User: How does this starting nanobody sit on its target, a DUF1311 domain-containing protein from an unclassified Novosphingobium?

Target, possibly a single domain: MAASAQFYLDQAAICEKAASVALLDNQRETLMRSHAAWMALANRELKIQAERIKRDHERIQAQQKEPTHV

Nanobody: QVQLVESGGGLVQAGDSLRLSCAASGRTFSLYAMGWFRQALGKEREFVAVIDSSGGDTYYTDSVKGRFTISRDNAKNTVYLQMNSLKPEDTAVYYCARLMNDVVTDDILDSDVDYWGQGTQVTVSS

Folding the sequences together gives this model.
């Protein structure tokens, strides 16, 4: 996992926890919007990485299925 | 804090259908992938099905493909598992799970889950 994706997930978690204990409605709404913004950044990067990993595994699997001819 | 509450379990006969529901608390449901796991008596908990936040991507463990369908309703903060053609080997406690993010694959592990439900028992008799 790239360091930026983990940073985004950490920031999202801080916002979610802070929103759960916020006393003011405006404060809670701001924190929930921030949480969603951090999750969007994290999910986008993680999905790009997952696509790359999937393509690499498919390439390796295809190579392993090719018969060796003498 | 997120709470997940499963319902719809019970005792049924082989060949029957059941629909499990999982209600999620809070306002973050639509940001995360959701999954179902199960644990049979004396066995490790195993992945059953996963769905991404939009409902566009799903994956299933091989033993349930074609029989089980995962779906979600983000307006109701609810994820479902439709279980058709049930077999005795489907007997287990079924757990709803919120994943740590919105990435779904066919190799979801317990370590990918940040919140678990309490579980609902499904028993399939012959």
């Amino acid at each position: 996992m790239a360091a930026s994706a983990q940073f985004y997930l950490d920031q999202a978690a801080i916002c979610e926890k802070a929103a759960s204990v916020a006393l003011l409605d405006n404060q809670r709404e701001t924190l929930m919007r921030s949480h969603a913004a951090w999750m969007a950044l994290a999910n986008r990067e993680l999905k790009i990485q997952a696509e790359r990993i999937k393509r690499d595994h498919e390439r390796i699997q295809a190579q392993q299925k090719e018969p060796t001819h003498v | 804090q997120v709470q997940l509450v499963e319902s719809g379990g019970g005792l049924v006969q082989a060949g029957d259908s059941l629909r499990l529901s999982c209600a999620a608390s809070g306002r973050t449901f639509s940001l995360y992938a959701m999954g179902w796991f199960r644990q049979a008596l004396g066995k490790e908990r195993e992945f059953v099905a996963v769905i991404d936040s939009s409902g566009g991507d799903t994956y299933y463990t091989d033993s349930v493909k074609g029989r089980f369908t995962i779906s979600r309703d983000n307006a109701k903060n609810t994820v479902y598992l439709q279980m058709n053609s049930l077999k005795p080997e489907d007997t287990a406690v079924y757990y709803c799970a919120r994943l740590m993010n919105d990435v779904v694959t066919d190799d979801i592990l317990d370590s990918d889950v940040d919140y678990w439900g309490q579980g609902t028992q499904v028993t399939v008799s012959s």

Advisor: Every structure, gain, loss and neutral effect here is computed rather than measured. Numbering runs sequentially along each chain, without an antibody scheme.

The binder meets a helical surface. In CDR1, Arg27 forms a salt bridge with target Glu29, and Thr28 rests on His35. Leu31 touches Ala36 and makes a backbone hydrogen bond to Asn43, while Tyr32 hydrogen-bonds to His35 and lies against it and Met39.

In CDR3, Arg98 pairs with target Glu16, Asn101 touches Leu46, and Val103 meets Leu46 and Lys47. Asp102 nestles against Asn43 and Lys47, with a backbone hydrogen bond to the former and a salt bridge to the latter.

User: Does Leu31Glu make the binder stick better?

Advisor: No, predicted binding is far worse. Leucine sits against target Ala36, whereas the mutant finds no reliable pose. A charge is probably costly on this nonpolar patch.

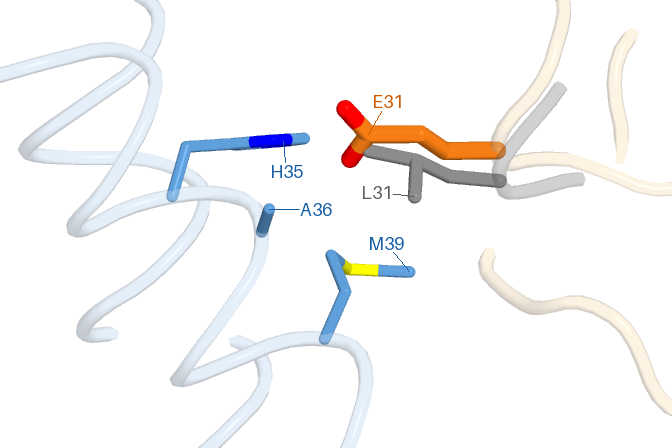
Leu31Glu near target His35, Ala36 and Met39, with the old side chain gray, the new one orange and target residues blue. These views use one predicted model apiece and draw its polar contacts as dashes; a bond that most other predictions lack is treated as absent in the text.

User: Is Thr28Lys a gain-of-affinity swap?

Advisor: No, it reduces predicted affinity. The side chain leaves target His35 for Met32 and Ala36. Binder Arg98 loses its Glu16 salt bridge, Tyr32 stops packing against His35, and Arg27 touches Met32 but nears the like-charged Arg28. The long lysine seems to displace the loop.

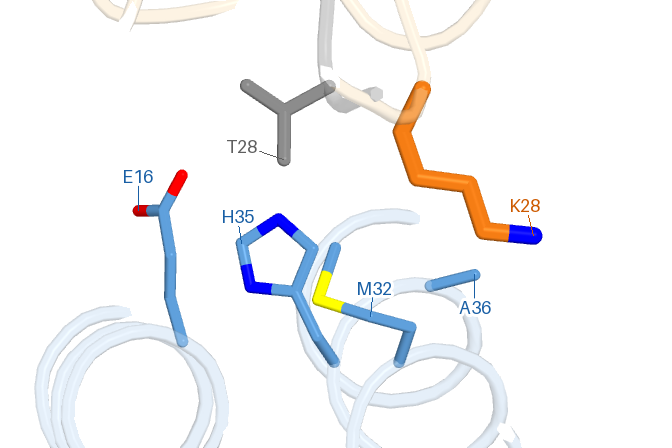
Thr28Lys with target Glu16, Met32, His35 and Ala36.

User: After Tyr32Asn, does binding go down?

Advisor: Yes, it is predicted to fall. Tyrosine's hydrogen bond and packing at target His35 disappear, and asparagine only grazes Met39. It is probably too short to replace the ring, even though binder Arg27 picks up Met32.

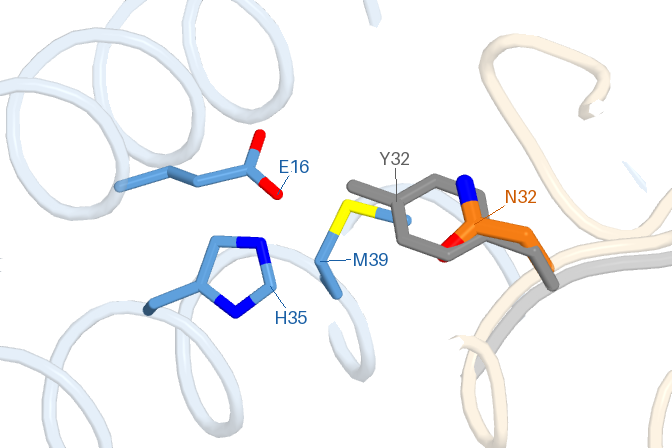
Tyr32Asn with target Glu16, His35 and Met39.

User: Does Asn101Asp tighten the grip?

Advisor: No, modelled binding is much weaker. Asparagine leans on target Leu46, but the similarly shaped aspartate yields no dependable pose. That suggests charge is unwelcome beside this leucine.

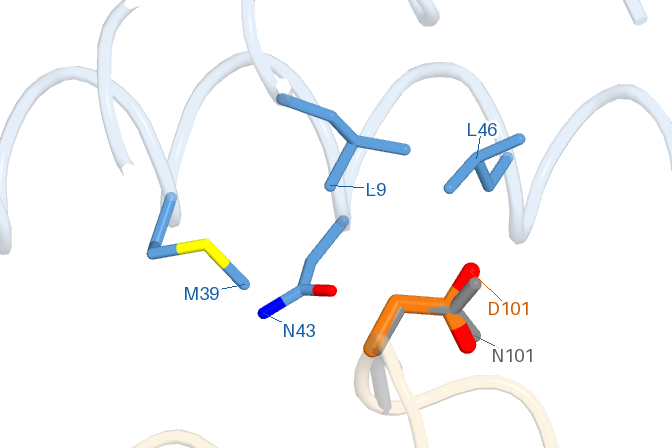
Asn101Asp laid onto the earlier design's pose, with target Leu9, Met39, Asn43 and Leu46.

User: Does Asp102Asn raise affinity?

Advisor: No, computed affinity drops sharply, and the binding position becomes uncertain. The amide keeps aspartate's shape but cannot form its salt bridge with target Lys47, so the charge likely matters.

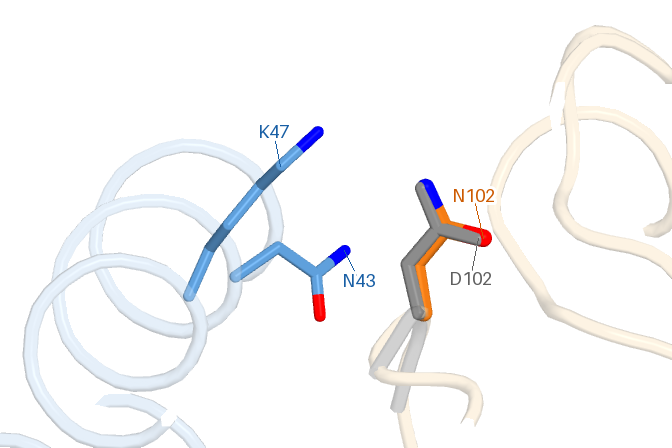
Asp102Asn with target Asn43 and Lys47.

User: Does binding fall with Asp102Leu?

Advisor: Yes, steeply in the prediction, with no convincing pose. Leucine offers a greasy side chain where aspartate meets the polar target residues Asn43 and Lys47, a plausible mismatch.

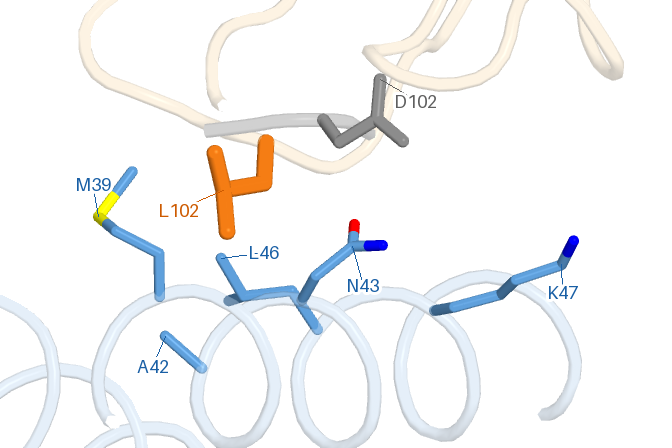
Asp102Leu with target Met39, Asn43, Leu46 and Lys47.

User: Does Met100Arg help the binder stick?

Advisor: Yes, predicted binding improves, and this mutant becomes the running best. Both side chains merely brush target Leu9 and Met39, so the contacts leave the gain unexplained.

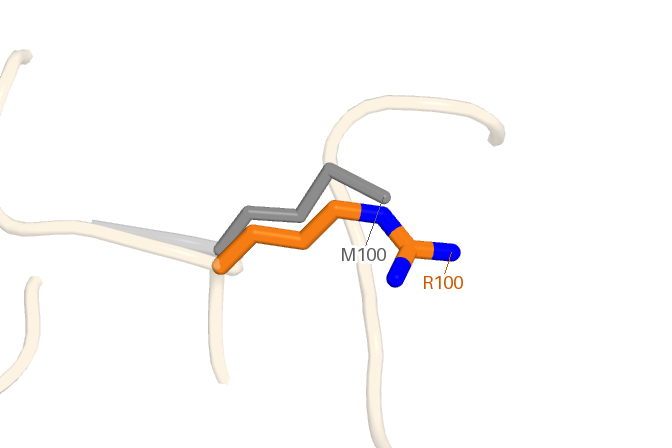
Met100Arg, with no target residue close enough to draw.

User: With Arg100 carried forward, is Tyr32Pro a gain in affinity?

Advisor: No, predicted affinity is far lower, and no trustworthy pose emerges. Proline cannot reproduce tyrosine's hold on target His35 and Met39, and it may also distort CDR1.

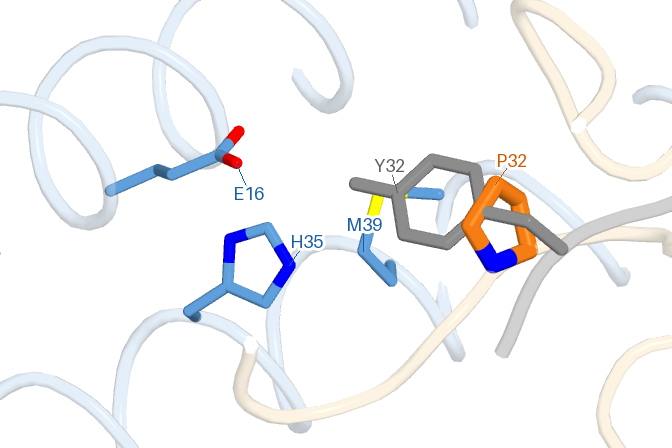
Tyr32Pro with target Glu16, His35 and Met39.

User: Does Asp102Leu lower binding on this background?

Advisor: Yes, the predicted loss is again large, with no settled pose. Arg100 apparently cannot make up for removing the charge that pairs with target Lys47.

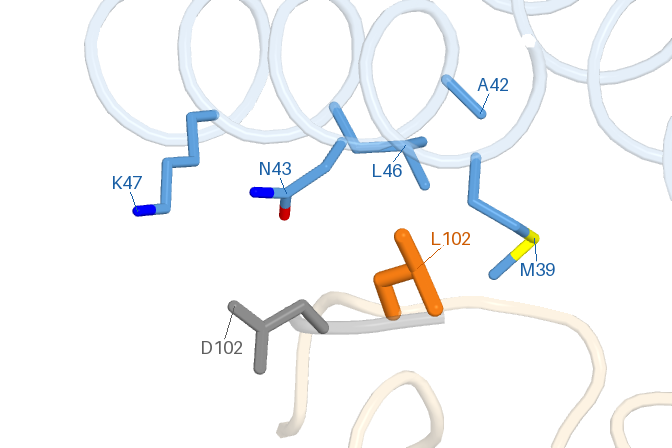
Asp102Leu with target Met39, Asn43, Leu46 and Lys47.

User: Does Asn101Lys make it hold better?

Advisor: No, modelled binding is far worse. Lysine keeps target Leu46 and reaches Leu9, but binder Asp102 and Val103 both lose Lys47, salt bridge included. As with aspartate, a charge seems to suit this position poorly.

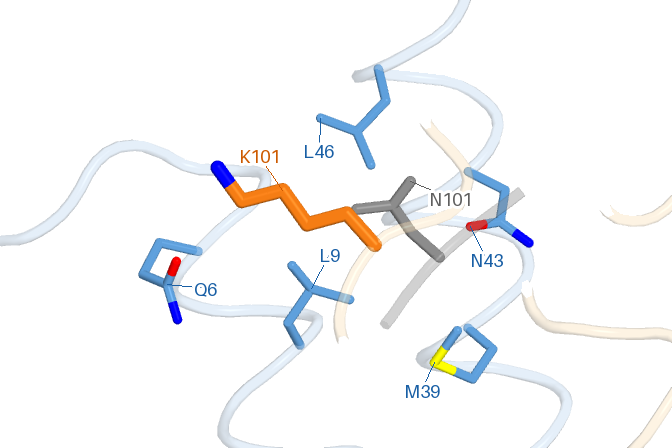
Asn101Lys with target Gln6, Leu9, Met39, Asn43 and Leu46.

User: Is Tyr32Ile an affinity-raising swap?

Advisor: No, computed affinity falls a long way, and the pose is unreliable. Isoleucine is hydrophobic but lacks the ring and hydroxyl that tyrosine brings to target His35 and Met39. Greasiness alone appears insufficient.

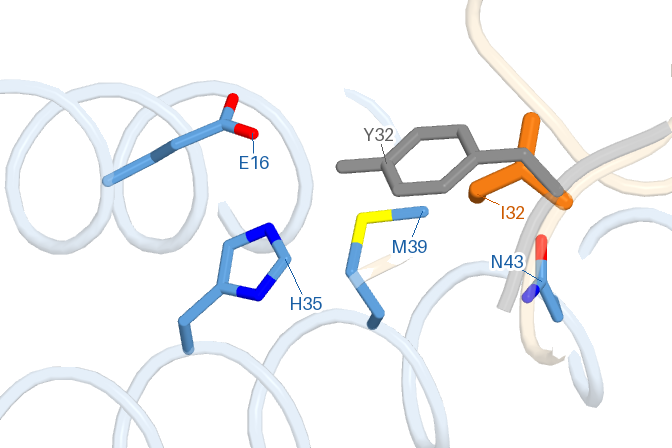
Tyr32Ile laid onto the earlier design's pose, with target Glu16, His35, Met39 and Asn43.

User: After Tyr115Phe, does binding drop?

Advisor: No, it is predicted to stay about level. Either ring only skims target Glu16, so this CDR3 hydroxyl probably contributes little. The running best keeps tyrosine.

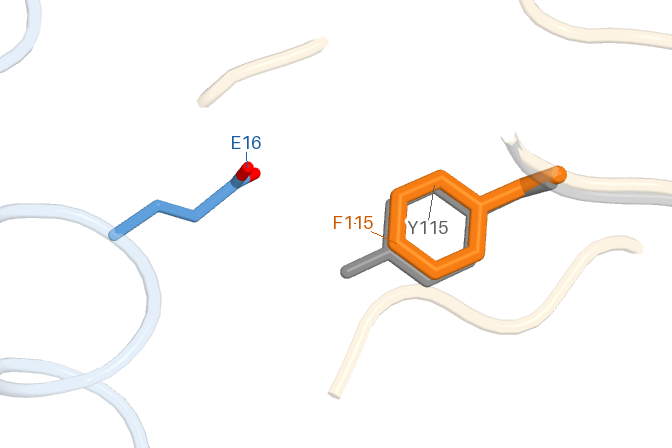
Tyr115Phe with target Glu16.

User: Does Arg100Lys improve sticking?

Advisor: No, predicted binding stays roughly where it is, and arginine is kept. Lysine is just as marginally in touch with target Leu9 and Met39. Their shared positive charge may be what helps over methionine, though no contact shows how.

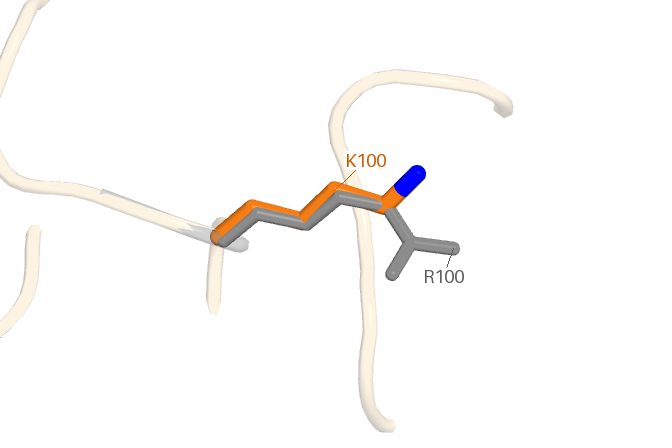
Arg100Lys, with no target residue near enough to show.

User: Does Leu31Phe increase affinity?

Advisor: Yes, predicted affinity improves, making this the running best. Phenylalanine keeps target Ala36 and the backbone bond to Asn43 while spreading onto His35 and Met39. Binder Arg27 also gains Met32, and Thr28 gains Glu16. The broad ring probably covers this patch more fully.

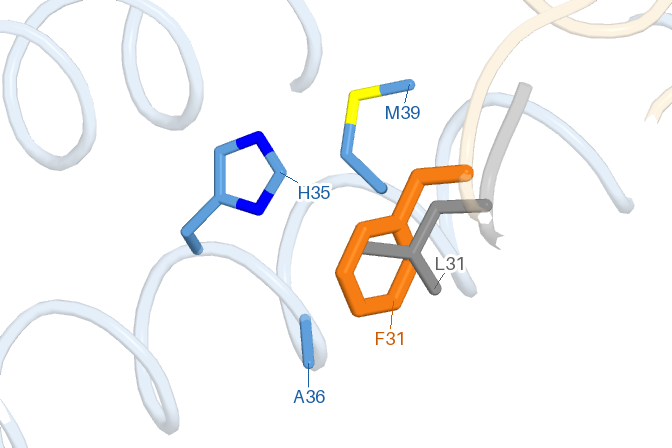
Leu31Phe with target His35, Ala36 and Met39.

User: With Phe31 in place too, does Ser111Asp weaken binding?

Advisor: No, the prediction stays about level. Neither residue at this CDR3 position makes lasting contact with the target, which may be why the charge is tolerated. Serine stays.

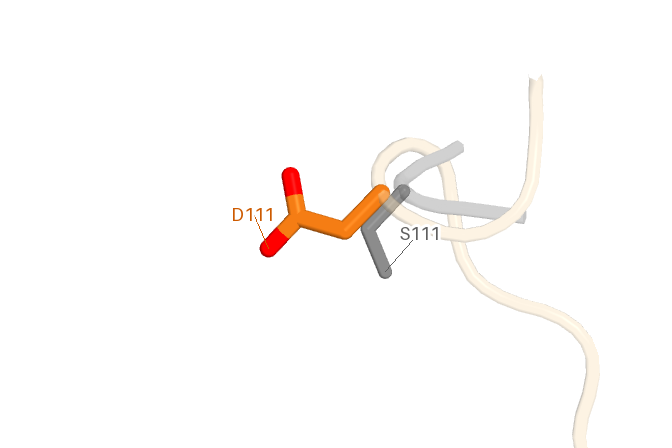
Ser111Asp, with no target residue within drawing range.

User: Does Phe31Asn give a better hold?

Advisor: No, predicted binding is much worse. Asparagine retains target His35, Met39 and the backbone bond to Asn43, and even adds a hydrogen bond to His35, but loses Ala36. Together with the glutamate mutant, this suggests nonpolar bulk counts for more here than polar bonding.

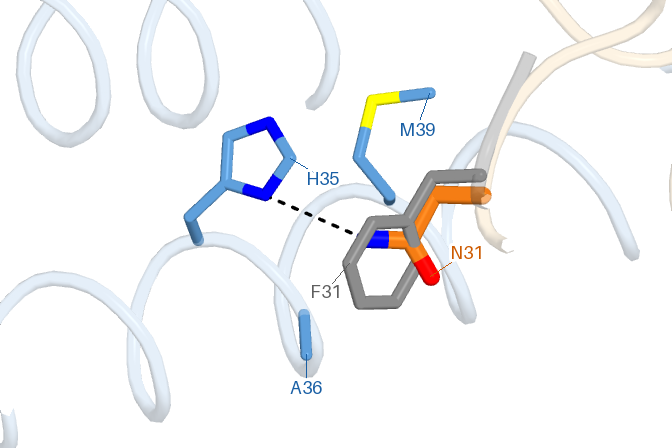
Phe31Asn with target His35, Ala36 and Met39.

User: Is Asp102Ser a gain-of-affinity swap?

Advisor: No, it reduces computed affinity. Serine touches and hydrogen-bonds to target Asn43 but gives up Lys47. Binder Thr28 also loses Met32, and Phe31 loses its backbone bond to Asn43. A small polar group seems only a partial substitute for the charge.

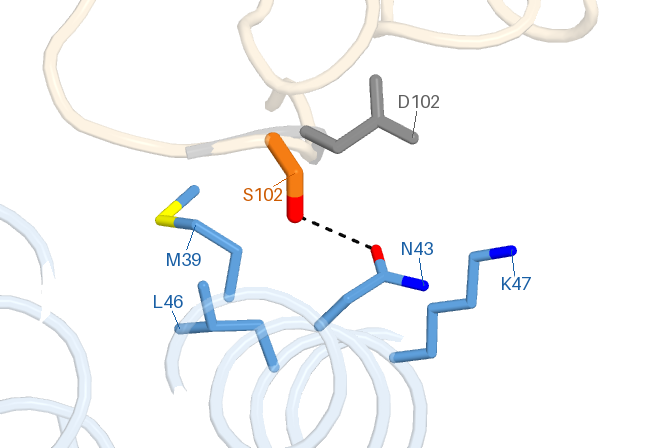
Asp102Ser with target Met39, Asn43, Leu46 and Lys47.

User: Does binding go down with Asp102Leu now that Phe31 is present?

Advisor: Yes, predicted binding falls heavily. This time there is a pose, with leucine against target Met39 and Asn43 and no link to Lys47. The binder also loses Arg27's salt bridge to Glu29, Phe31's backbone bond to Asn43 and Asn101's contact with Leu46. Aspartate may therefore help position both loops.

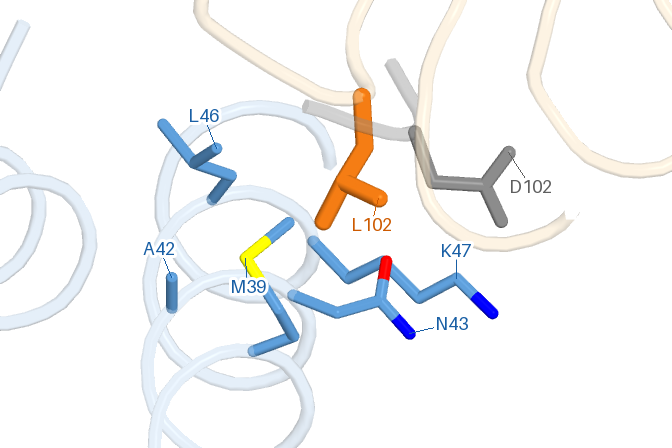
Asp102Leu with target Met39, Asn43, Leu46 and Lys47.

User: Does Asn101Gly make the binder stick better?

Advisor: No, modelled binding is about the same, so asparagine stays. Glycine trades packing against target Leu46 for faint contacts with it, Leu9, Met39 and Asn43. Binder Val103 gains Asn43, Arg27 exchanges its Glu29 salt bridge for contact with Arg28, and Phe31 loses Met39 and its bond to Asn43. The contacts don't explain why this evens out, but the asparagine side chain looks dispensable.

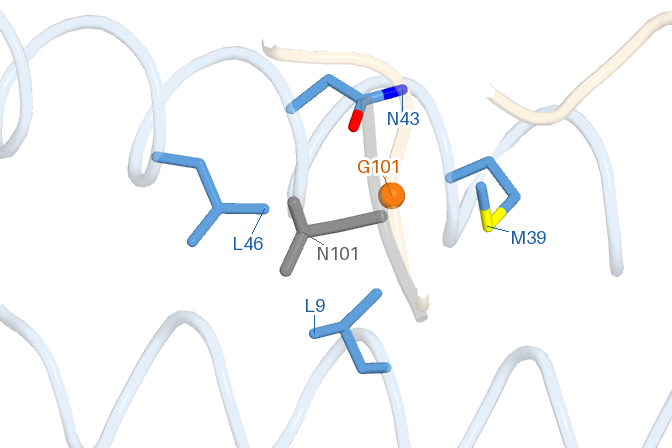
Asn101Gly with target Leu9, Met39, Asn43 and Leu46.

User: Which design comes out best overall?

Advisor: Leu31Phe/Met100Arg, which is predicted to bind far better than the start, with moderate confidence in its interface.

Its sequence: QVQLVESGGGLVQAGDSLRLSCAASGRTFSFYAMGWFRQALGKEREFVAVIDSSGGDTYYTDSVKGRFTISRDNAKNTVYLQMNSLKPEDTAVYYCARLRNDVVTDDILDSDVDYWGQGTQVTVSS

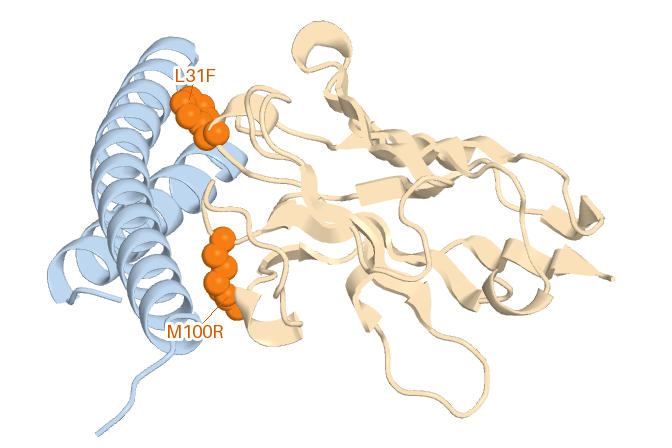
The final complex, with the target pale blue, the binder pale orange and the side chains that differ from the start as orange spheres.

User: What does this target want from a binder?

Advisor: The predictions favor aromatic cover over target His35, Ala36 and Met39, from phenylalanine at binder position 31 and tyrosine at 32. They also favor aspartate at 102, paired with target Lys47 and bonded through its backbone to Asn43.

Around that core, the compact Thr28 fares better than lysine, and position 101 accepts small, uncharged asparagine or glycine. Arginine or lysine suits 100, for unclear reasons, while 111 and 115 tolerate the swaps tried. Binder Arg27 and Arg98 pair with target Glu29 and Glu16, and Val103 lies against Leu46 and Lys47, though none is tested by a swap.

The predictions argue against polar side chains at 31, losing the ring at 32, either charge at 101, and removing the negative charge at 102.